# Side-chain substitutions in a nanobody against elongation factor 1-gamma

The target was the GST C-terminal domain of human elongation factor 1-gamma: TPEAAAQVVQWVSFADSDIVPPASTWVFPTLGIMHHNKQATENAKEEVRRILGLLDAYLKTRTFLVGERVTLADITVVCTLLWLYKQVLEPSFRQAFPNTNRWFLTCINQPQFRAVLGEVKLCEKMAQF

The starting binder was a 119-residue nanobody: QVQLQESGGGLVQAGGSLRLSCAASGFLFGFFLYGWYRQAPGKEREFVAWIYGRSNTGYADSVKGRFTISRDNAKNTVYLQMNSLKPEDTAVYYCARFEPGLGKLIVYWGQGTQVTVSS

The predicted pose of the binder on its target:
């Protein structure tokens, strides 16, 4: 439907504009990909907290981001969050976002995700710099 | 499974330009981290540039302002535009794809393409 297609585009744009920058700012220094800047990391953590909270509220009454099945929206947002969930979102941090966590785990356990990503395990300790 | 094929290297005079291409196979191309690294003889491989998402990029200080990384998701291709080339840019340039592992970085390397900058 045109409405569902528009929503998918909006989520894809959201992932690229809002999630990618703070996720990379936080995670990439822990992997040696970019220089660690303490203030930039703290700002990125707060931005990630805000984004996860926004998703958590949206997903309170929804199984997937658009409609009743997995779409490109879910695939896109899951893949951009994958860096965070595998590297820095330890249980004590992610526990504040139960609906986002439920949605993420639901998605990565779908056959189409498992076929591409394999078994995904979430981090237990936040990666260090 | 994941294959990276670099092209566009060659011999160029100092001050010249080259554009390197990295054709990537595989799924979910648009949301993986890609980078360019280079290795001069007798030296360790060094970071040049990375791109994550459409326009989130970073550069080594030695190439800022001269090199531009970009991507075309329709062609599954990452580019490195190299301008104002210097002899010290001479190296084998490698395309890389990075995936998140649990507490680690999973890296897929291309075969490399030689760039030689002469005076």
């Amino acid at each position: 439907t045109p409405e569902a297609a528009a929503q998918v585009v909006q989520w894809v744009s959201f992932a690229d504009s809002d999630i990618v920058p703070p996720a990379s700012t936080w995670v990439f220094p822990t992997l040696g990909i970019m220089h660690h800047n303490k203030q930039a990391t703290e700002n990125a953590k707060e931005e990630v907290r805000r984004i996860l909270g926004l998703l958590d509220a949206y997903l309170k009454t929804r199984t997937f981001l658009v409609g009743e099945r997995v779409t490109l929206a879910d695939i896109t947002v899951v893949c951009t969050l994958l860096w965070l969930y595998k590297q820095v979102l330890e249980p004590s941090f992610r526990q504040a976002f139960p609906n986002t966590n439920r949605w993420f785990l639901t998605c990565i356990n779908q056959p189409q995700f498992r076929a591409v990503l394999g078994e995904v395990k979430l981090c237990e300790k936040m990666a260090q710099f | 499974q994941v294959q990276l094929q670099e092209s566009g290297g060659g011999l160029v005079q100092a001050g010249g330009s080259l554009r390197l291409s990295c054709a990537a196979s595989g799924f979910l191309f648009g949301f993986f981290l890609y980078g360019w690294y280079r290795q001069a003889p007798g030296k360790e491989r060094e970071f040049v540039a990375w791109i994550y998402g459409r326009s989130n990029t970073g550069y080594a200080d030695s190439v800022k302002g001269r090199f531009t990384i970009s991507r075309d998701n329709a062609k599954n291709t990452v580019y490195l535009q190299m301008n104002s080339l210097k002899p010290e840019d001479t190296a084998v340039y490698y395309c890389a794809r990075f995936e998140p592992g649990l507490g680690k970085l999973i890296v897929y390397w291309g075969q490399g393409t030689q760039v030689t900058v002469s005076s």

The site was mostly helical, with hydrophobic target residues such as V20, F28, I33, C79 and W83 alongside polar ones including D16, S24, K86 and Q87. Residues are numbered sequentially along each chain, not by an antibody scheme.

All structures and binding effects here came from computation rather than measurement. Each variant was built on, and compared with, the working design: the best so far, initially the starting binder.

## Y to F at position 52

This CDR2 substitution had no predicted effect on binding. Tyrosine lay against the target's V20, F28 and W83, and phenylalanine kept those neighbors while adding S24. The ring appeared to matter more than its hydroxyl, but with no gain, Y52 stayed.

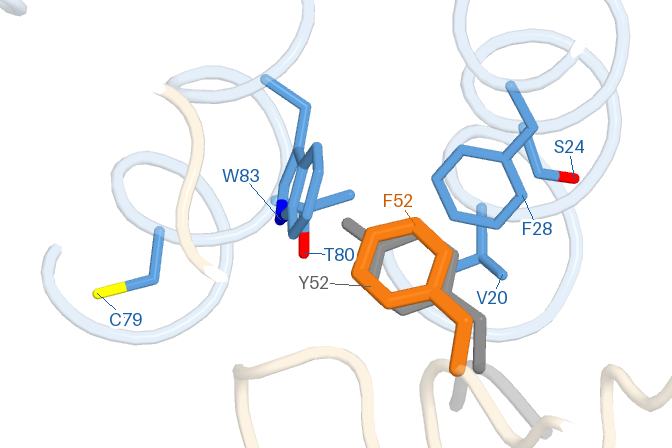
Y to F at position 52 near target V20, S24, F28 and W83, with the old side chain gray, the new one orange and target residues blue. These views use one predicted model apiece and draw its polar contacts as dashes; the description keeps to bonds found in a majority of the models.

## G to N at position 101

Asparagine at this CDR3 position was modelled as neutral. Glycine's backbone had hydrogen-bonded to target Q87, whereas asparagine only grazed K86 and Q87. New contacts elsewhere, including binder F98 against target W83, may have offset the loss. G101 was kept.

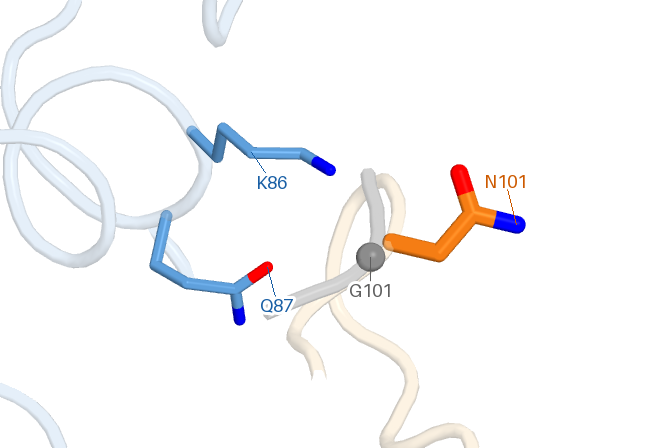
G to N at position 101, beside target K86 and Q87.

## F to L at position 31

This CDR1 variant was computed to be on par with the working design. Leucine preserved the ring's contacts with target T76 and C79 and also reached I75, suggesting that this helical patch did not require an aromatic partner. The substitution was not carried forward.

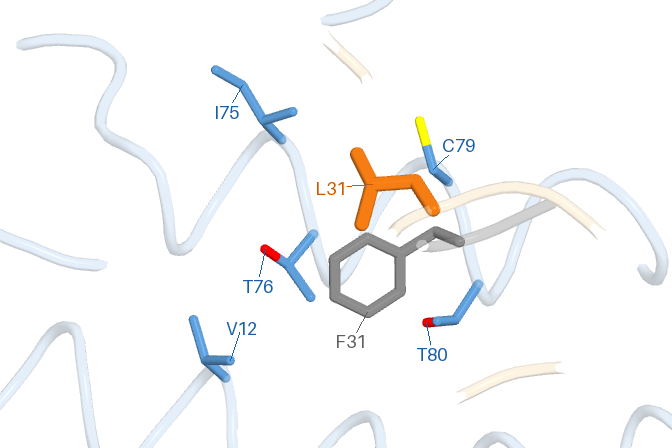
F to L at position 31, with target I75, T76 and C79.

## G to T at position 103

Against the working design, threonine here was predicted to make a probably poorer binder. Glycine had brushed target K86 and Q87; threonine found no lasting contact, and neighboring binder K104 lost its backbone hydrogen bond to Q87. A side chain branched so close to the backbone may have suited the loop badly. Glycine stayed.

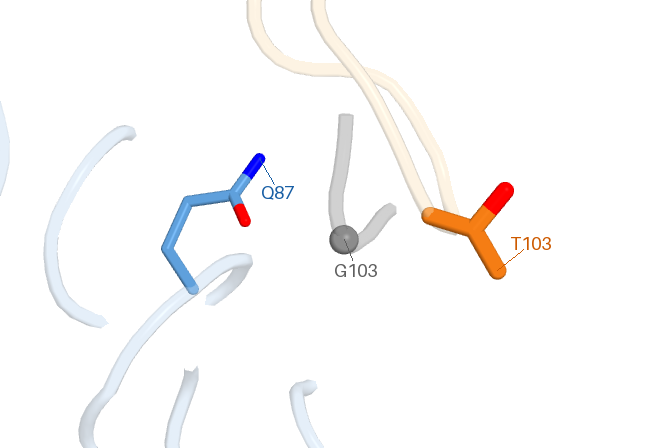
G to T at position 103, near target Q87.

## K to Y at position 104

Introducing tyrosine left predicted binding essentially unchanged. Both residues hydrogen-bonded to target Q87 through the backbone, which plausibly explained why such different side chains were interchangeable. The working design kept K104.

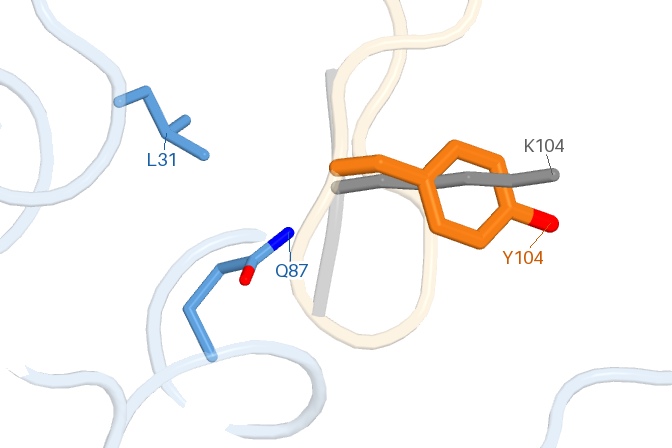
K to Y at position 104, alongside target L31 and Q87.

## L to E at position 102

The computed effect of glutamate was negligible. Leucine had rested against target K121, L122 and C123, while glutamate touched only K121 and formed a salt bridge with it. Charge pairing may have compensated for the lost packing. L102 remained.

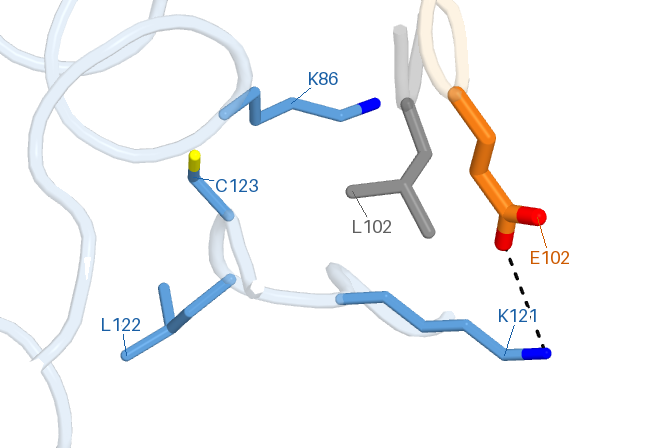
L to E at position 102, with target K121, L122 and C123.

## L to V at position 33

This CDR1 variant was predicted to bind far more tightly than the working design. Valine retained leucine's contacts with target F28 and W83 but gave up I33. Other binder residues took over: framework F47 and CDR3's F98 now met target I33, and W50 hydrogen-bonded to its backbone.

The shorter side chain probably made room for these aromatic residues to settle against the target loop, so a lost contact accompanied a better overall fit. The variant became the working design.

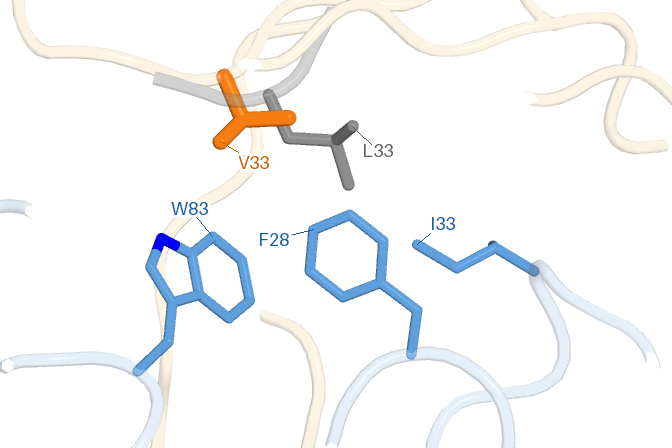
L to V at position 33, beside target F28, I33 and W83.

## F to L at position 31 and R to P at position 54

Together, these substitutions were expected to make a much poorer binder. Leucine lost the contact that F31 now had with target L72. Proline still touched target D16 but lacked arginine's backbone hydrogen bond to it, and the recently gained interactions with target I33 disappeared.

Proline has no backbone NH and restricts loop shape, making it the likelier cause, although leucine had been tolerated alone only in the starting binder. Neither substitution was kept.

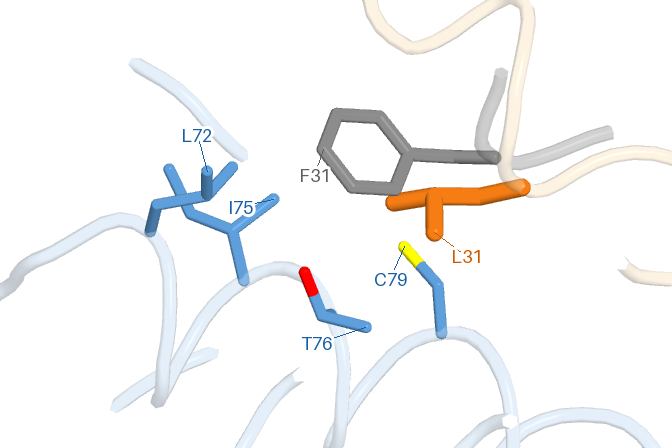
F to L at position 31, near target L72, I75, T76 and C79.

## W to M at position 50 and Y to I at position 52

Replacing both CDR2 aromatics severely impaired predicted binding. W50 had contacted target F28, I33 and M34 and hydrogen-bonded to the I33 backbone; methionine merely touched I33. Isoleucine kept target V20 and F28 but lost S24, W83 and the hydrogen bond that Y52 now made to the T80 backbone.

The smaller side chains apparently covered this surface poorly, though their effects could not be separated. Both rings stayed.

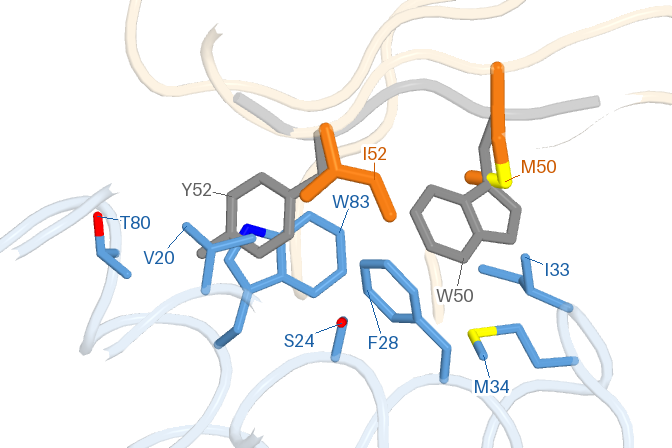
W to M at position 50 and Y to I at position 52, with target V20, F28, I33 and W83.

## F to V at position 32 and W to F at position 50

This pair was modelled as strongly unfavorable and was set aside. Beforehand, F32 had only skimmed target V116, whereas W50 engaged F28, I33 and M34. The variant could not be placed reliably on the target, leaving no new contacts to interpret. Losing tryptophan's broad ring and hydrogen-bonding NH was a plausible cause, but position 32 may also have contributed.

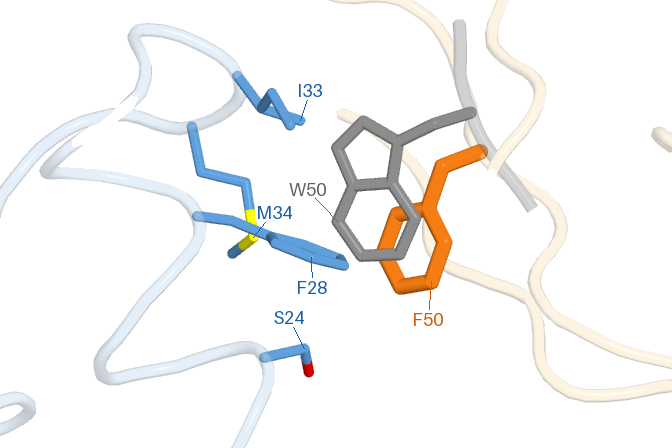
W to F at position 50, near target S24, F28, I33 and M34.

## L to T at position 28

The threonine variant came out level with the working design in predicted binding. Like leucine, it touched target V116, although binder F27 lost that contact. A large hydrophobic side chain seemed unnecessary here. L28 was retained.

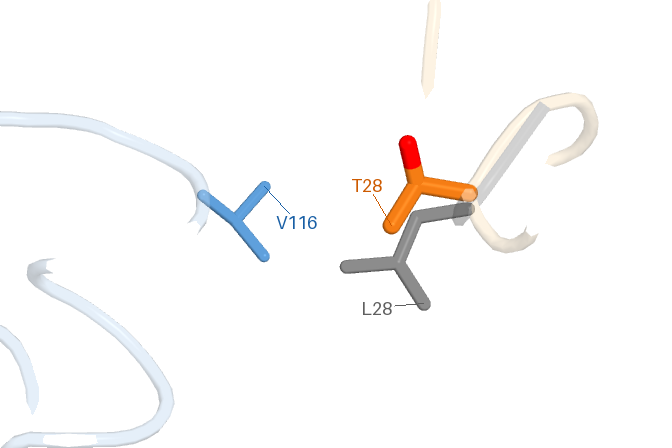
L to T at position 28, beside target V116.

## G to Q at position 103

Glutamine was predicted to leave the binder about as good as before. It preserved the backbone hydrogen bond that glycine now made to target Q87, added bonds to the backbones of K86, Q87 and K125, and touched C123. Meanwhile, binder F47 lost target I33, and binder W50 lost target M34. Those losses, or the cost of taking polar groups out of water, may have cancelled the gains. G103 stayed.

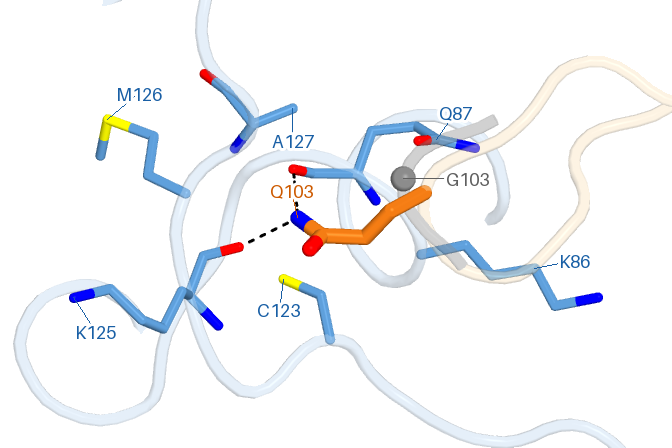
G to Q at position 103, with target K86, Q87, C123 and K125.

## Y to F at position 52, with V33 present

In this background, phenylalanine slightly improved predicted binding and was carried forward. The ring still met target V20, S24, F28 and W83, while simple contact with T80 replaced the hydrogen bond to its backbone. The hydroxyl may have cost a little more to bury than its bond repaid. The same substitution had been neutral earlier, so the small benefit seemed to depend on its surroundings.

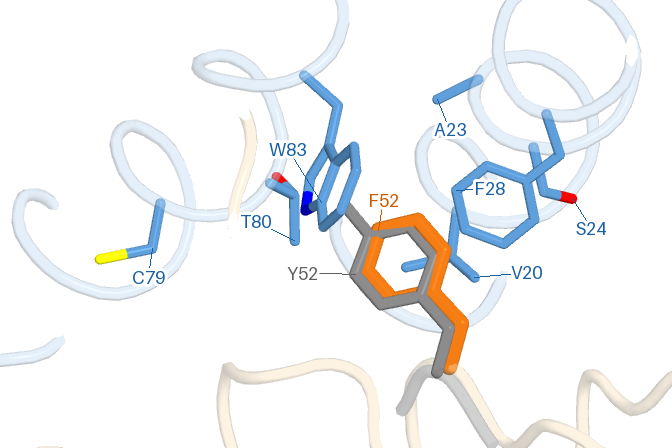
Y to F at position 52, among target V20, S24, F28, T80 and W83.

## L to F at position 105

Phenylalanine here was computed to be highly unfavorable. Leucine had nestled against target L31, I33 and W83. The ring kept L31 and W83 but lost I33, as did binder F98. Its rigid bulk may have disturbed the fit around that target loop. The working design kept L105.

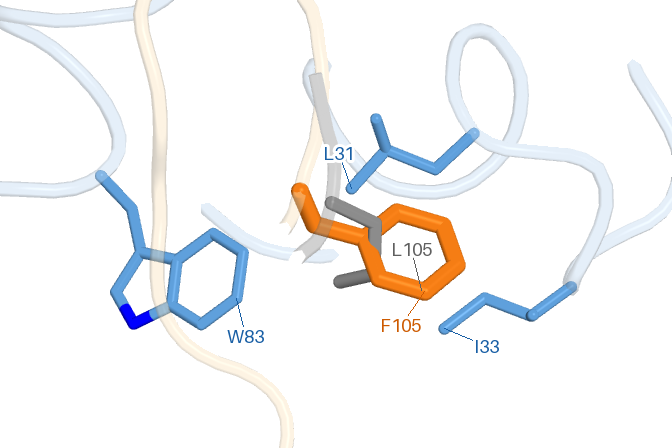
L to F at position 105, beside target L31, I33 and W83.

## G to R at position 30 and F to L at position 31

This variant was predicted to bind more tightly than the working design, and replaced it. Glycine had made no consistent contact, and arginine only grazed target L72. Leucine kept target T76 and C79 but gave up L72 and I75. These contacts did not explain the gain, and neither substitution was tested alone in this background.

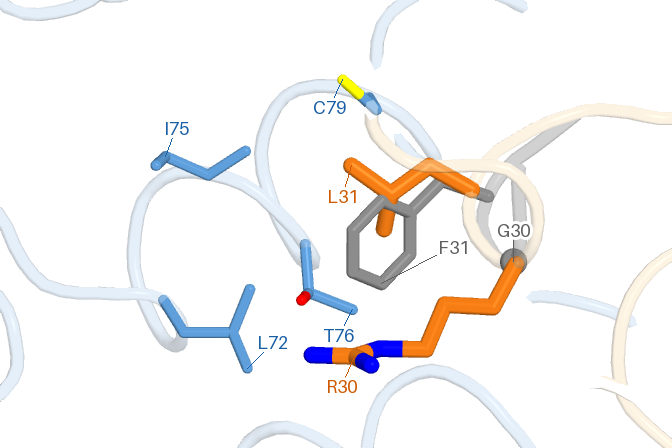
G to R at position 30 and F to L at position 31, with target L72, I75, T76 and C79.

## The resulting design

The best design carried R30, L31, V33 and F52. It had a confidently modelled interface and was predicted to bind far better than the start.

Its sequence was: QVQLQESGGGLVQAGGSLRLSCAASGFLFRLFVYGWYRQAPGKEREFVAWIFGRSNTGYADSVKGRFTISRDNAKNTVYLQMNSLKPEDTAVYYCARFEPGLGKLIVYWGQGTQVTVSS

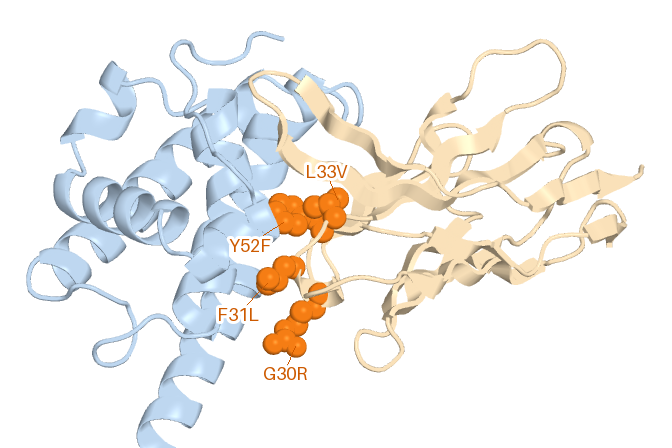
The whole final complex, with the target pale blue, the binder pale orange and side chains that differ from the start as orange spheres.

## What this target wants from a binder

The predictions favored a closely fitted hydrophobic cluster around target F28, I33 and W83. On the binder, that meant a compact valine at 33, tryptophan at 50, an aromatic ring at 52 (phenylalanine by a slight margin) and leucine at 105, supported by F47 and F98.

Around that cluster, binder R54 paired with target D16, binder N56 hydrogen-bonded to target S24, and the CDR3 backbone engaged target K86 and Q87. Binder positions 28, 101, 102 and 104 each tolerated a quite different side chain, while R30 and L31 were favored as a pair.

The predictions argued against extra bulk at binder positions 33 and 105, and probably against threonine at 103. They also disfavored the paired substitutions that removed W50 or put proline at 54.